# Minibinder variants against PduB

The target was the BMC circularly permuted domain of PduB, a bacterial microcompartment shell protein from Limosilactobacillus reuteri.

Target sequence: FVGASEIGDTIGMVIPRVDQQLLDKLHVTKQYKTLGILSDRTGAGPQIMAMDEGIKATNMECIDVEWPRDTKGGGGHGCLIIIGGDDPADARQAIRVALDNLHRTFGDVYNA

Starting binder: SDNFSGSLSRFGYKMKIIIVLMFKTLASLIAEEKPESEFTEAEQKAYDFYQNVDIDKVTVKELKKLYDEQADNIVKYFGDENKESMKKMLNRIN

A model of the two together, with the target as the first chain:
Amino acid sequence: FVGASEIGDTIGMVIPRVDQQLLDKLHVTKQYKTLGILSDRTGAGPQIMAMDEGIKATNMECIDVEWPRDTKGGGGHGCLIIIGGDDPADARQAIRVALDNLHRTFGDVYNA
Amino acid sequence: SDNFSGSLSRFGYKMKIIIVLMFKTLASLIAEEKPESEFTEAEQKAYDFYQNVDIDKVTVKELKKLYDEQADNIVKYFGDENKESMKKMLNRIN
Repeated sequence: FVGASEIGDTIGMVIPRVDQQLLDKLHVTKQYKTLGILSDRTGAGPQIMAMDEGIKATNMECIDVEWPRDTKGGGGHGCLIIIGGDDPADARQAIRVALDNLHRTFGDVYNA
Repeated sequence: SDNFSGSLSRFGYKMKIIIVLMFKTLASLIAEEKPESEFTEAEQKAYDFYQNVDIDKVTVKELKKLYDEQADNIVKYFGDENKESMKKMLNRIN
């Protein structure tokens, strides 16, 4: 649990019609038409749990999880999760579910 | 330059690739809608970027400038949520 001052700086994006040549630069070997992107400056654990809820509600797959390798005290590091699939609406739903999870979880903690 | 903040450079590079993917998708969506002869000035700039971009040379400053120039197109083709998140991601790379 890190970077409490950074709650609310959450990224959720959908990229339809992904350029397949650039997928190779992300080290993605499976063919996906659509990417979903989740990133927040809290810890990797909460983001992975939030994205897991979004994936379970959809047909999207997790294709990459990236976080800083500097684990010294864990402050302000964040996490980047990339999901893949075919349907942009499915990707948007997965991202909305994950964002709602993060906002409720951290809002409740800091408002208490 | 020599930089020992390896995590930032990994994050920065992946985020830069993602932003370029979004601009390439934007150009593709514009070009599917109409022929190049009908592009507005902003649409022509987006398409020219797609045609000429070198992921390893393009700077975050250049991407921020393109974002500002393309804001209306980003909303039109990607929606307000993607526009907001693109701005956050661009600011996070630096």

Every structure and binding effect here came from computation rather than measurement.

## Helix 4 near the target's Asp9

The first candidate was R92E. The binder's Arg92 formed a salt bridge with target Asp9, hydrogen-bonded to its backbone and to Ser39, and rested on Ile11, but also sat near the positive Arg41. The predicted effect was that binding got neither stronger nor weaker. Glu92 lay against target Gly75 and His77 instead, so relief from charge repulsion may have offset the lost bonds.

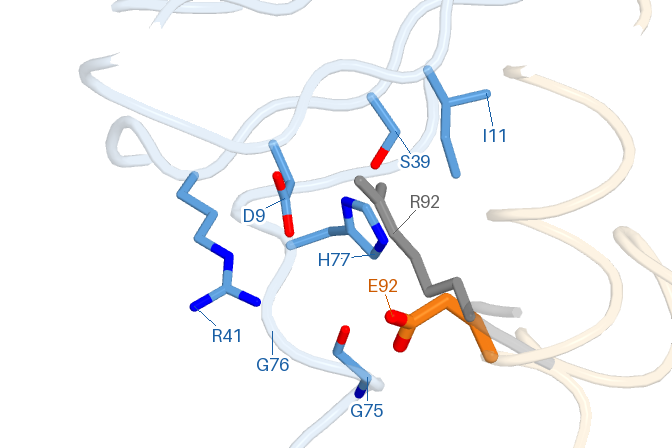
R92E near target Asp9, Arg41 and His77, with the old side chain gray, the new one orange and target residues blue. Only one of the repeated predictions is pictured each time, with dashes for its possible hydrogen bonds; the discussion ignores those that don't recur across predictions.

R92Y replaced the same arginine, and its bridge to target Asp9, with an uncharged aromatic. In the predictions, this only matched the parent sequence, meaning the best design so far. Tyr92 leaned on target His77. Arginine's polar contacts apparently offered little net advantage, but ties were not carried forward, so it stayed.

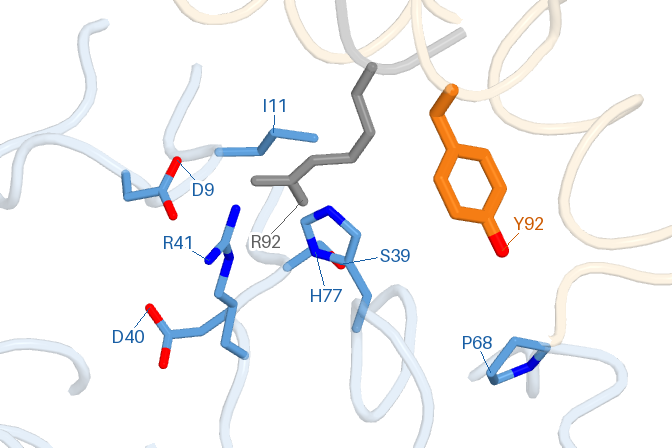
R92Y with target Asp9, Ser39, Arg41 and His77.

## Around the target's Asp19, Leu22 and Lys25

I55W enlarged a binder loop residue that touched target Lys25. The computed verdict was a loss, and Ile55 remained. Trp55 reached both Leu22 and Lys25 on the target, while binder Arg10 lost its salt bridge to target Glu66. The bulky ring may have shifted how the binder sat.

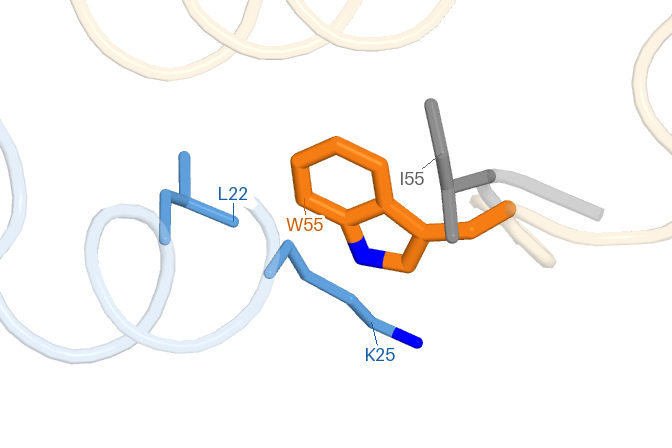
I55W beside target Leu22 and Lys25.

K24R altered a helix 1 lysine that lay against target Leu22 and paired with Asp19. On this mutation, modelled binding was unaffected, and Lys24 stayed. Arg24 kept the same contacts, suggesting that either positive side chain could serve the aspartate.

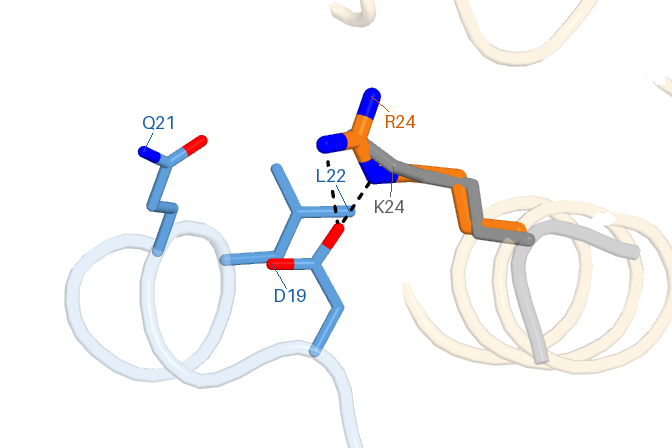
K24R with target Asp19, Gln21 and Leu22.

## The target's Glu66 strand and glycine-rich loop

F11M changed a helix 1 phenylalanine that covered target Glu66, Trp67, Pro68, Gly78, Cys79 and Leu80. The prediction read as a probable gain in affinity, and this candidate became the parent sequence. Met11 retained contact with target Glu66, Pro68 and Leu80. Since its footprint was smaller, contacts alone did not explain the gain, although a flexible hydrophobic chain may have fitted more comfortably than a rigid ring.

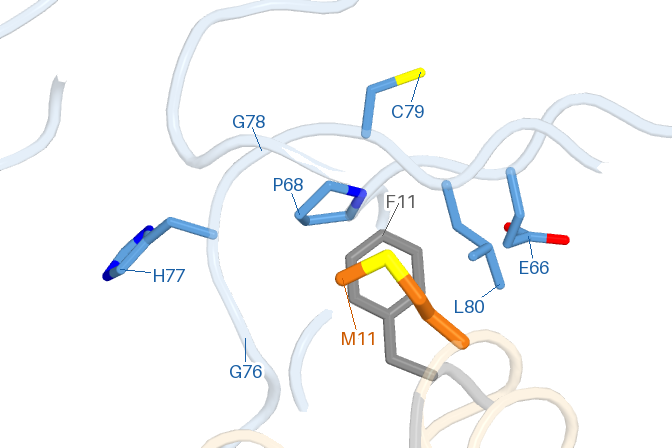
F11M among target Glu66, Pro68, Cys79 and Leu80.

N94L put a hydrophobic residue at the binder's C terminus, where asparagine had no lasting contact with the target. Predicted binding stayed put, as did the parent sequence. Leu94 only grazed target Gly74, which presumably offered little surface for burying a leucine.

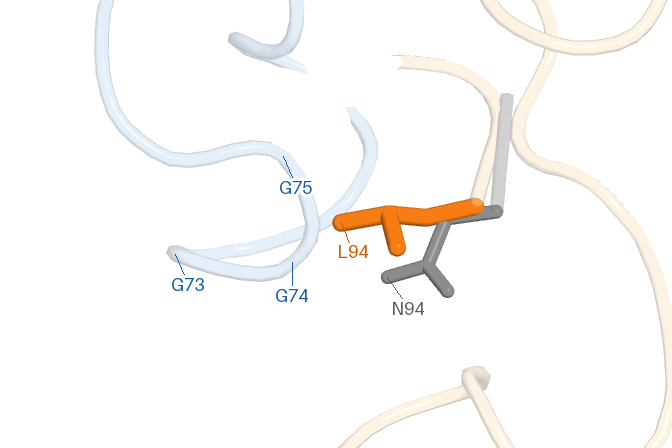
N94L near target Gly73, Gly74 and Gly75.

## The hydrophobic surface around the target's Ile15 and Leu22

M22I introduced a branched side chain in helix 1, where the parent's methionine rested on target Ile15. The expected effect was no real change in binding, so Met22 was kept. Ile22 touched target Met13 and Ile15, while binder Asn82 lost its hydrogen bond to the backbone of target Val14. Either hydrophobic residue seemed adequate here.

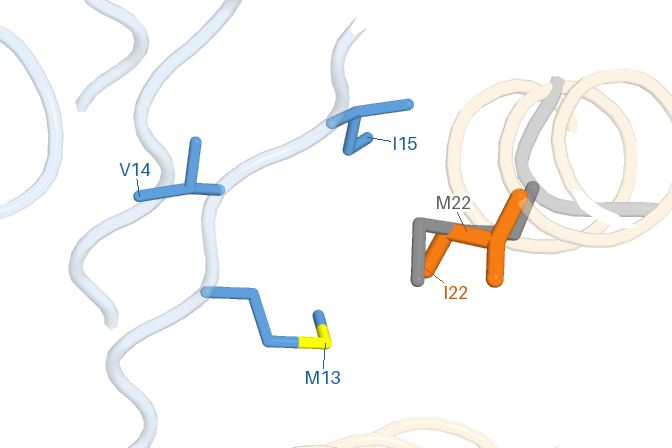
M22I beside target Met13, Val14 and Ile15.

L21V shortened the helix 1 leucine nestled among target Ile15, Asp19 and Leu22. With this mutation made, the parent sequence was predicted to remain the better binder. Val21 still met target Ile15 and Leu22 but no longer reached Asp19, and binder Thr25 lost its hydrogen bond to the backbone of target Pro16. Valine branches right beside the backbone, a shape that suits helices less well and may have filled this site poorly.

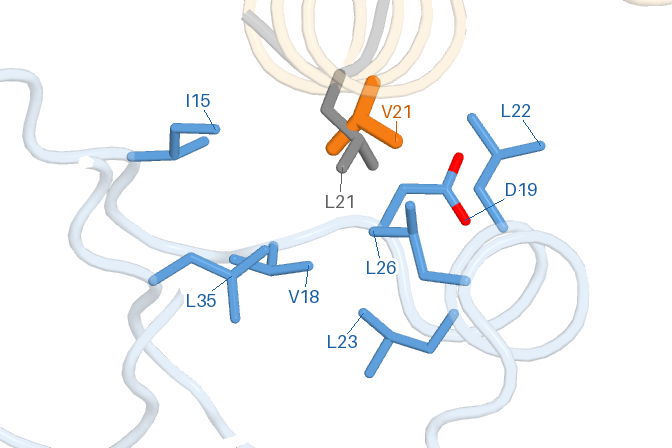
L21V among target Ile15, Val18, Asp19 and Leu22.

V20F placed a ring at the neighboring binder position, where valine touched target Leu22. The computed verdict was neutral, and Val20 stayed. Phe20 found no stable partner on the target, which suggested that the valine's contact was dispensable.

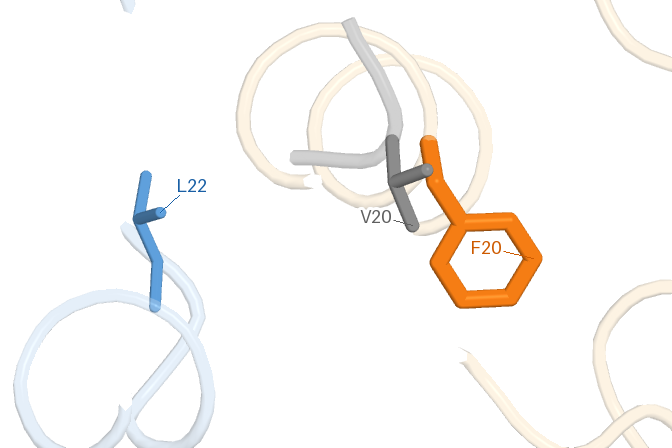
V20F with target Leu22.

I55Y returned to the binder loop, where isoleucine now contacted both Leu22 and Lys25 of the target. Here predicted binding suffered, and the mutation was dropped. Tyr55 kept both partners, but binder Val20 lost contact with target Leu22, and binder Thr25 lost a hydrogen bond to the backbone of target Arg17. As with tryptophan, an aromatic ring may have nudged helix 1 out of position.

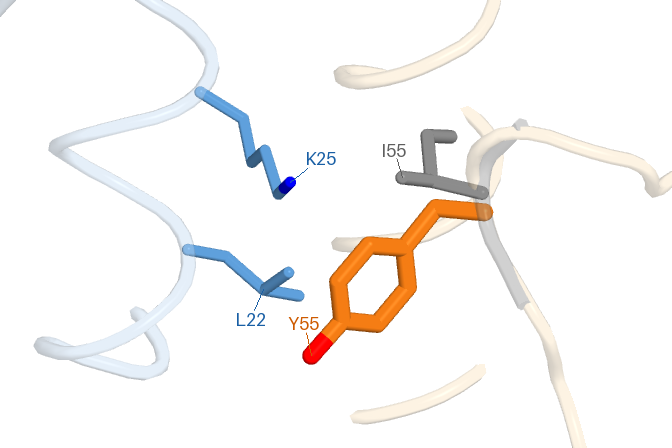
I55Y beside target Leu22 and Lys25.

I18T put a smaller, more polar residue in helix 1, where isoleucine lay on the target's strand residues Ile37, Leu80 and Ile82. The modelling pointed to a slight gain in affinity, making F11M/I18T the parent sequence. Thr18 touched target Ile15 and Ile37, while binder Met15 picked up Leu80. A hydroxyl is not an obvious match for such a greasy surface, and no hydrogen bond to the target appeared for it, so the benefit may have come from reduced bulk.

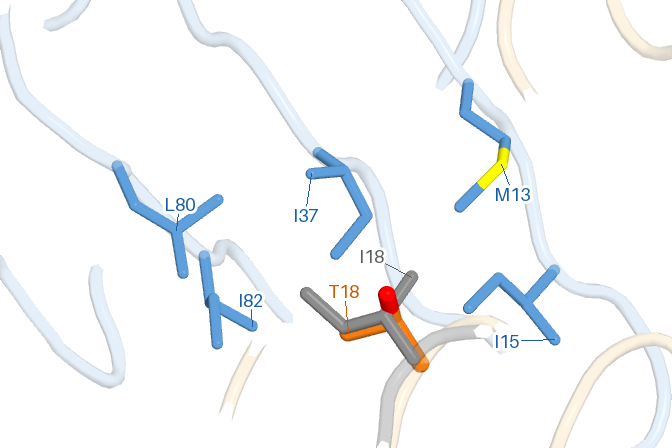
I18T with target Ile15, Ile37, Leu80 and Ile82.

L21I changed the shape, but not the size, of the binder leucine that now contacted target Ile15, Val18, Asp19 and Leu22. Computed binding went down, so Leu21 was retained. Like valine, Ile21 held only target Ile15 and Leu22, and the bond from binder Thr25 to target Pro16 again disappeared. Together, the two candidates suggested that the position of the branch mattered more than hydrophobic volume.

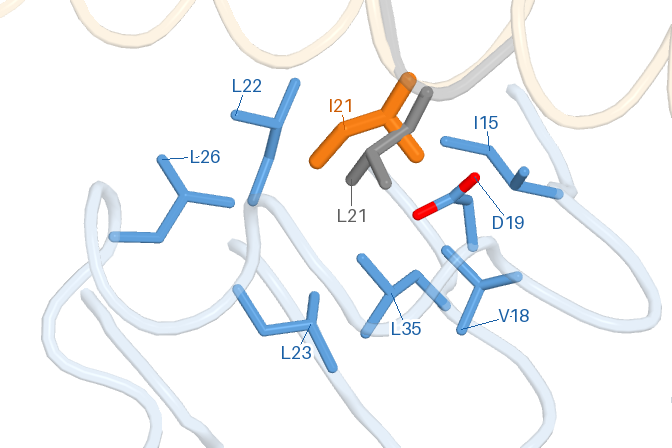
L21I among target Ile15, Val18, Asp19 and Leu22.

## The loop before helix 1

L8I made the same swap at a binder loop leucine that had no persistent target contact. The predicted effect was neither tighter nor looser binding, and Leu8 stayed. Ile8 did not engage the target either, which probably explained why branching mattered so little here.

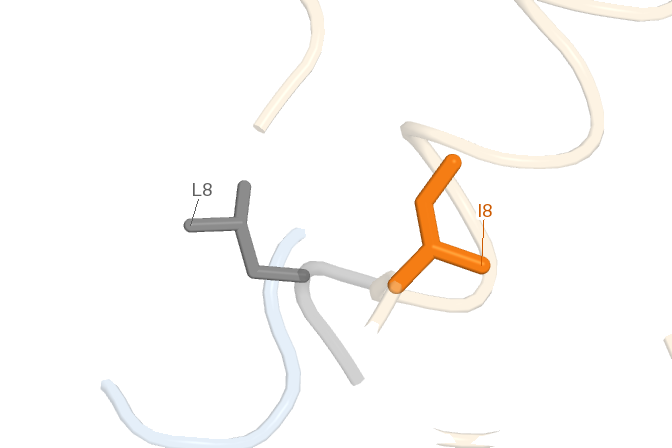
L8I with the old binder laid onto the new pose and no target residue near enough to draw.

## Helix 1 opposite the target's Arg17 to Asp19 loop

S28K gave helix 1 a long, positive side chain where serine had made no regular contact with the target. This candidate was predicted to outperform the parent sequence slightly, and it was carried forward. Lys28 formed a salt bridge with target Asp19, already the partner of binder Lys24, and binder Arg10 regained its bridge to target Glu66. Lysine plausibly supplied the reach and charge that serine lacked.

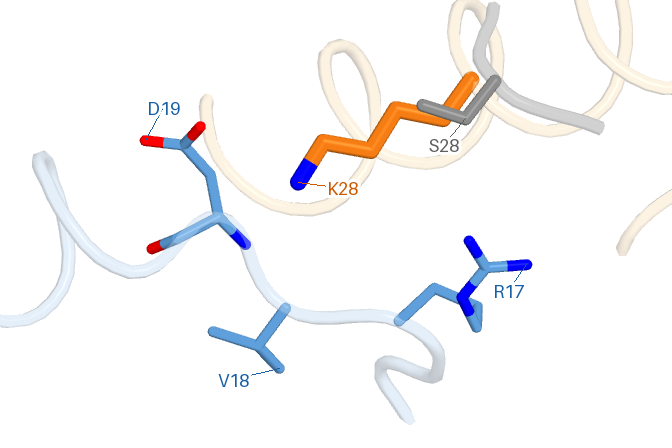
S28K with target Arg17, Val18 and Asp19.

K28D reversed the charge of that lysine, which had been paired with target Asp19. The computed verdict was a loss, so Lys28 remained. Asp28 had no lasting target contact, and binder Ile17, Val20 and Ile55 all lost touch with target Leu22. Binder Tyr50 gained contacts with target Asp19 and Leu22, apparently without compensating. A short acid could not keep the salt bridge and may have been repelled by the target's aspartate.

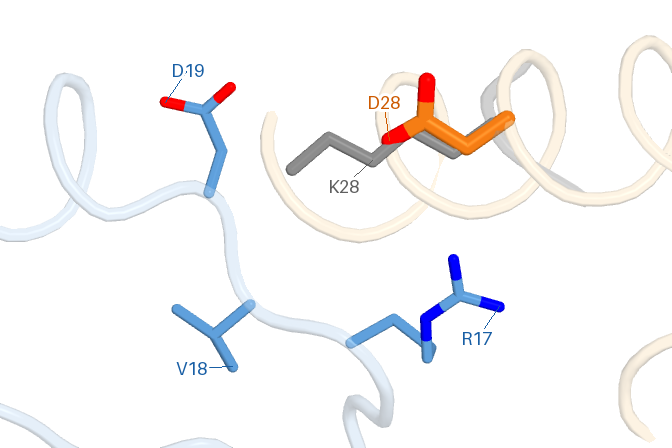
K28D with target Arg17, Val18 and Asp19.

## The interface as a whole

The best design was F11M/I18T/S28K, predicted to be a far better binder than the starting sequence, with a confidently modelled interface.

Final binder: SDNFSGSLSRMGYKMKITIVLMFKTLAKLIAEEKPESEFTEAEQKAYDFYQNVDIDKVTVKELKKLYDEQADNIVKYFGDENKESMKKMLNRIN

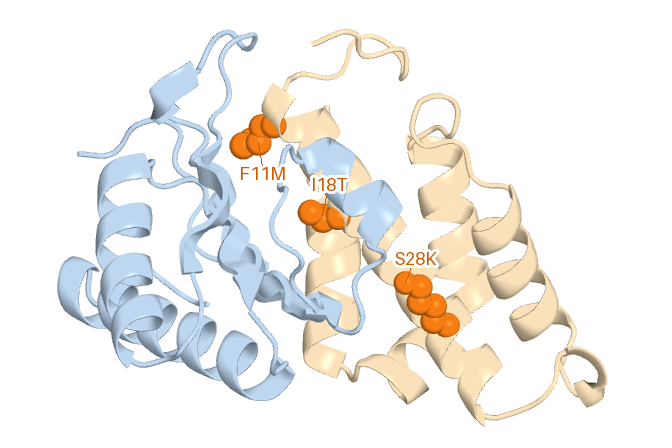
The final complex, with the target pale blue, the binder pale orange and the F11M/I18T/S28K side chains as orange spheres.

In the models, helix 1 carried most of the interface. The predictions favored methionine over phenylalanine at binder position 11, against target Pro68 and Leu80, and leucine at 21, between target Ile15 and Leu22. They slightly favored the smaller threonine at 18, while 22 accepted methionine or isoleucine.

Around that core, the favored design met the target's acids with positive side chains: binder Arg10 and Lys14 at Glu66, and binder Lys24 and Lys28 at Asp19. Binder Thr25, along with Asn82, Ser85 and Lys88 in helix 4, hydrogen-bonded to the target's backbone, although those positions were never varied.

The mutations tried at binder positions 8, 20, 92 and 94 made little difference. The predictions favored avoiding valine or isoleucine at 21, large aromatics at 55, and aspartate at 28.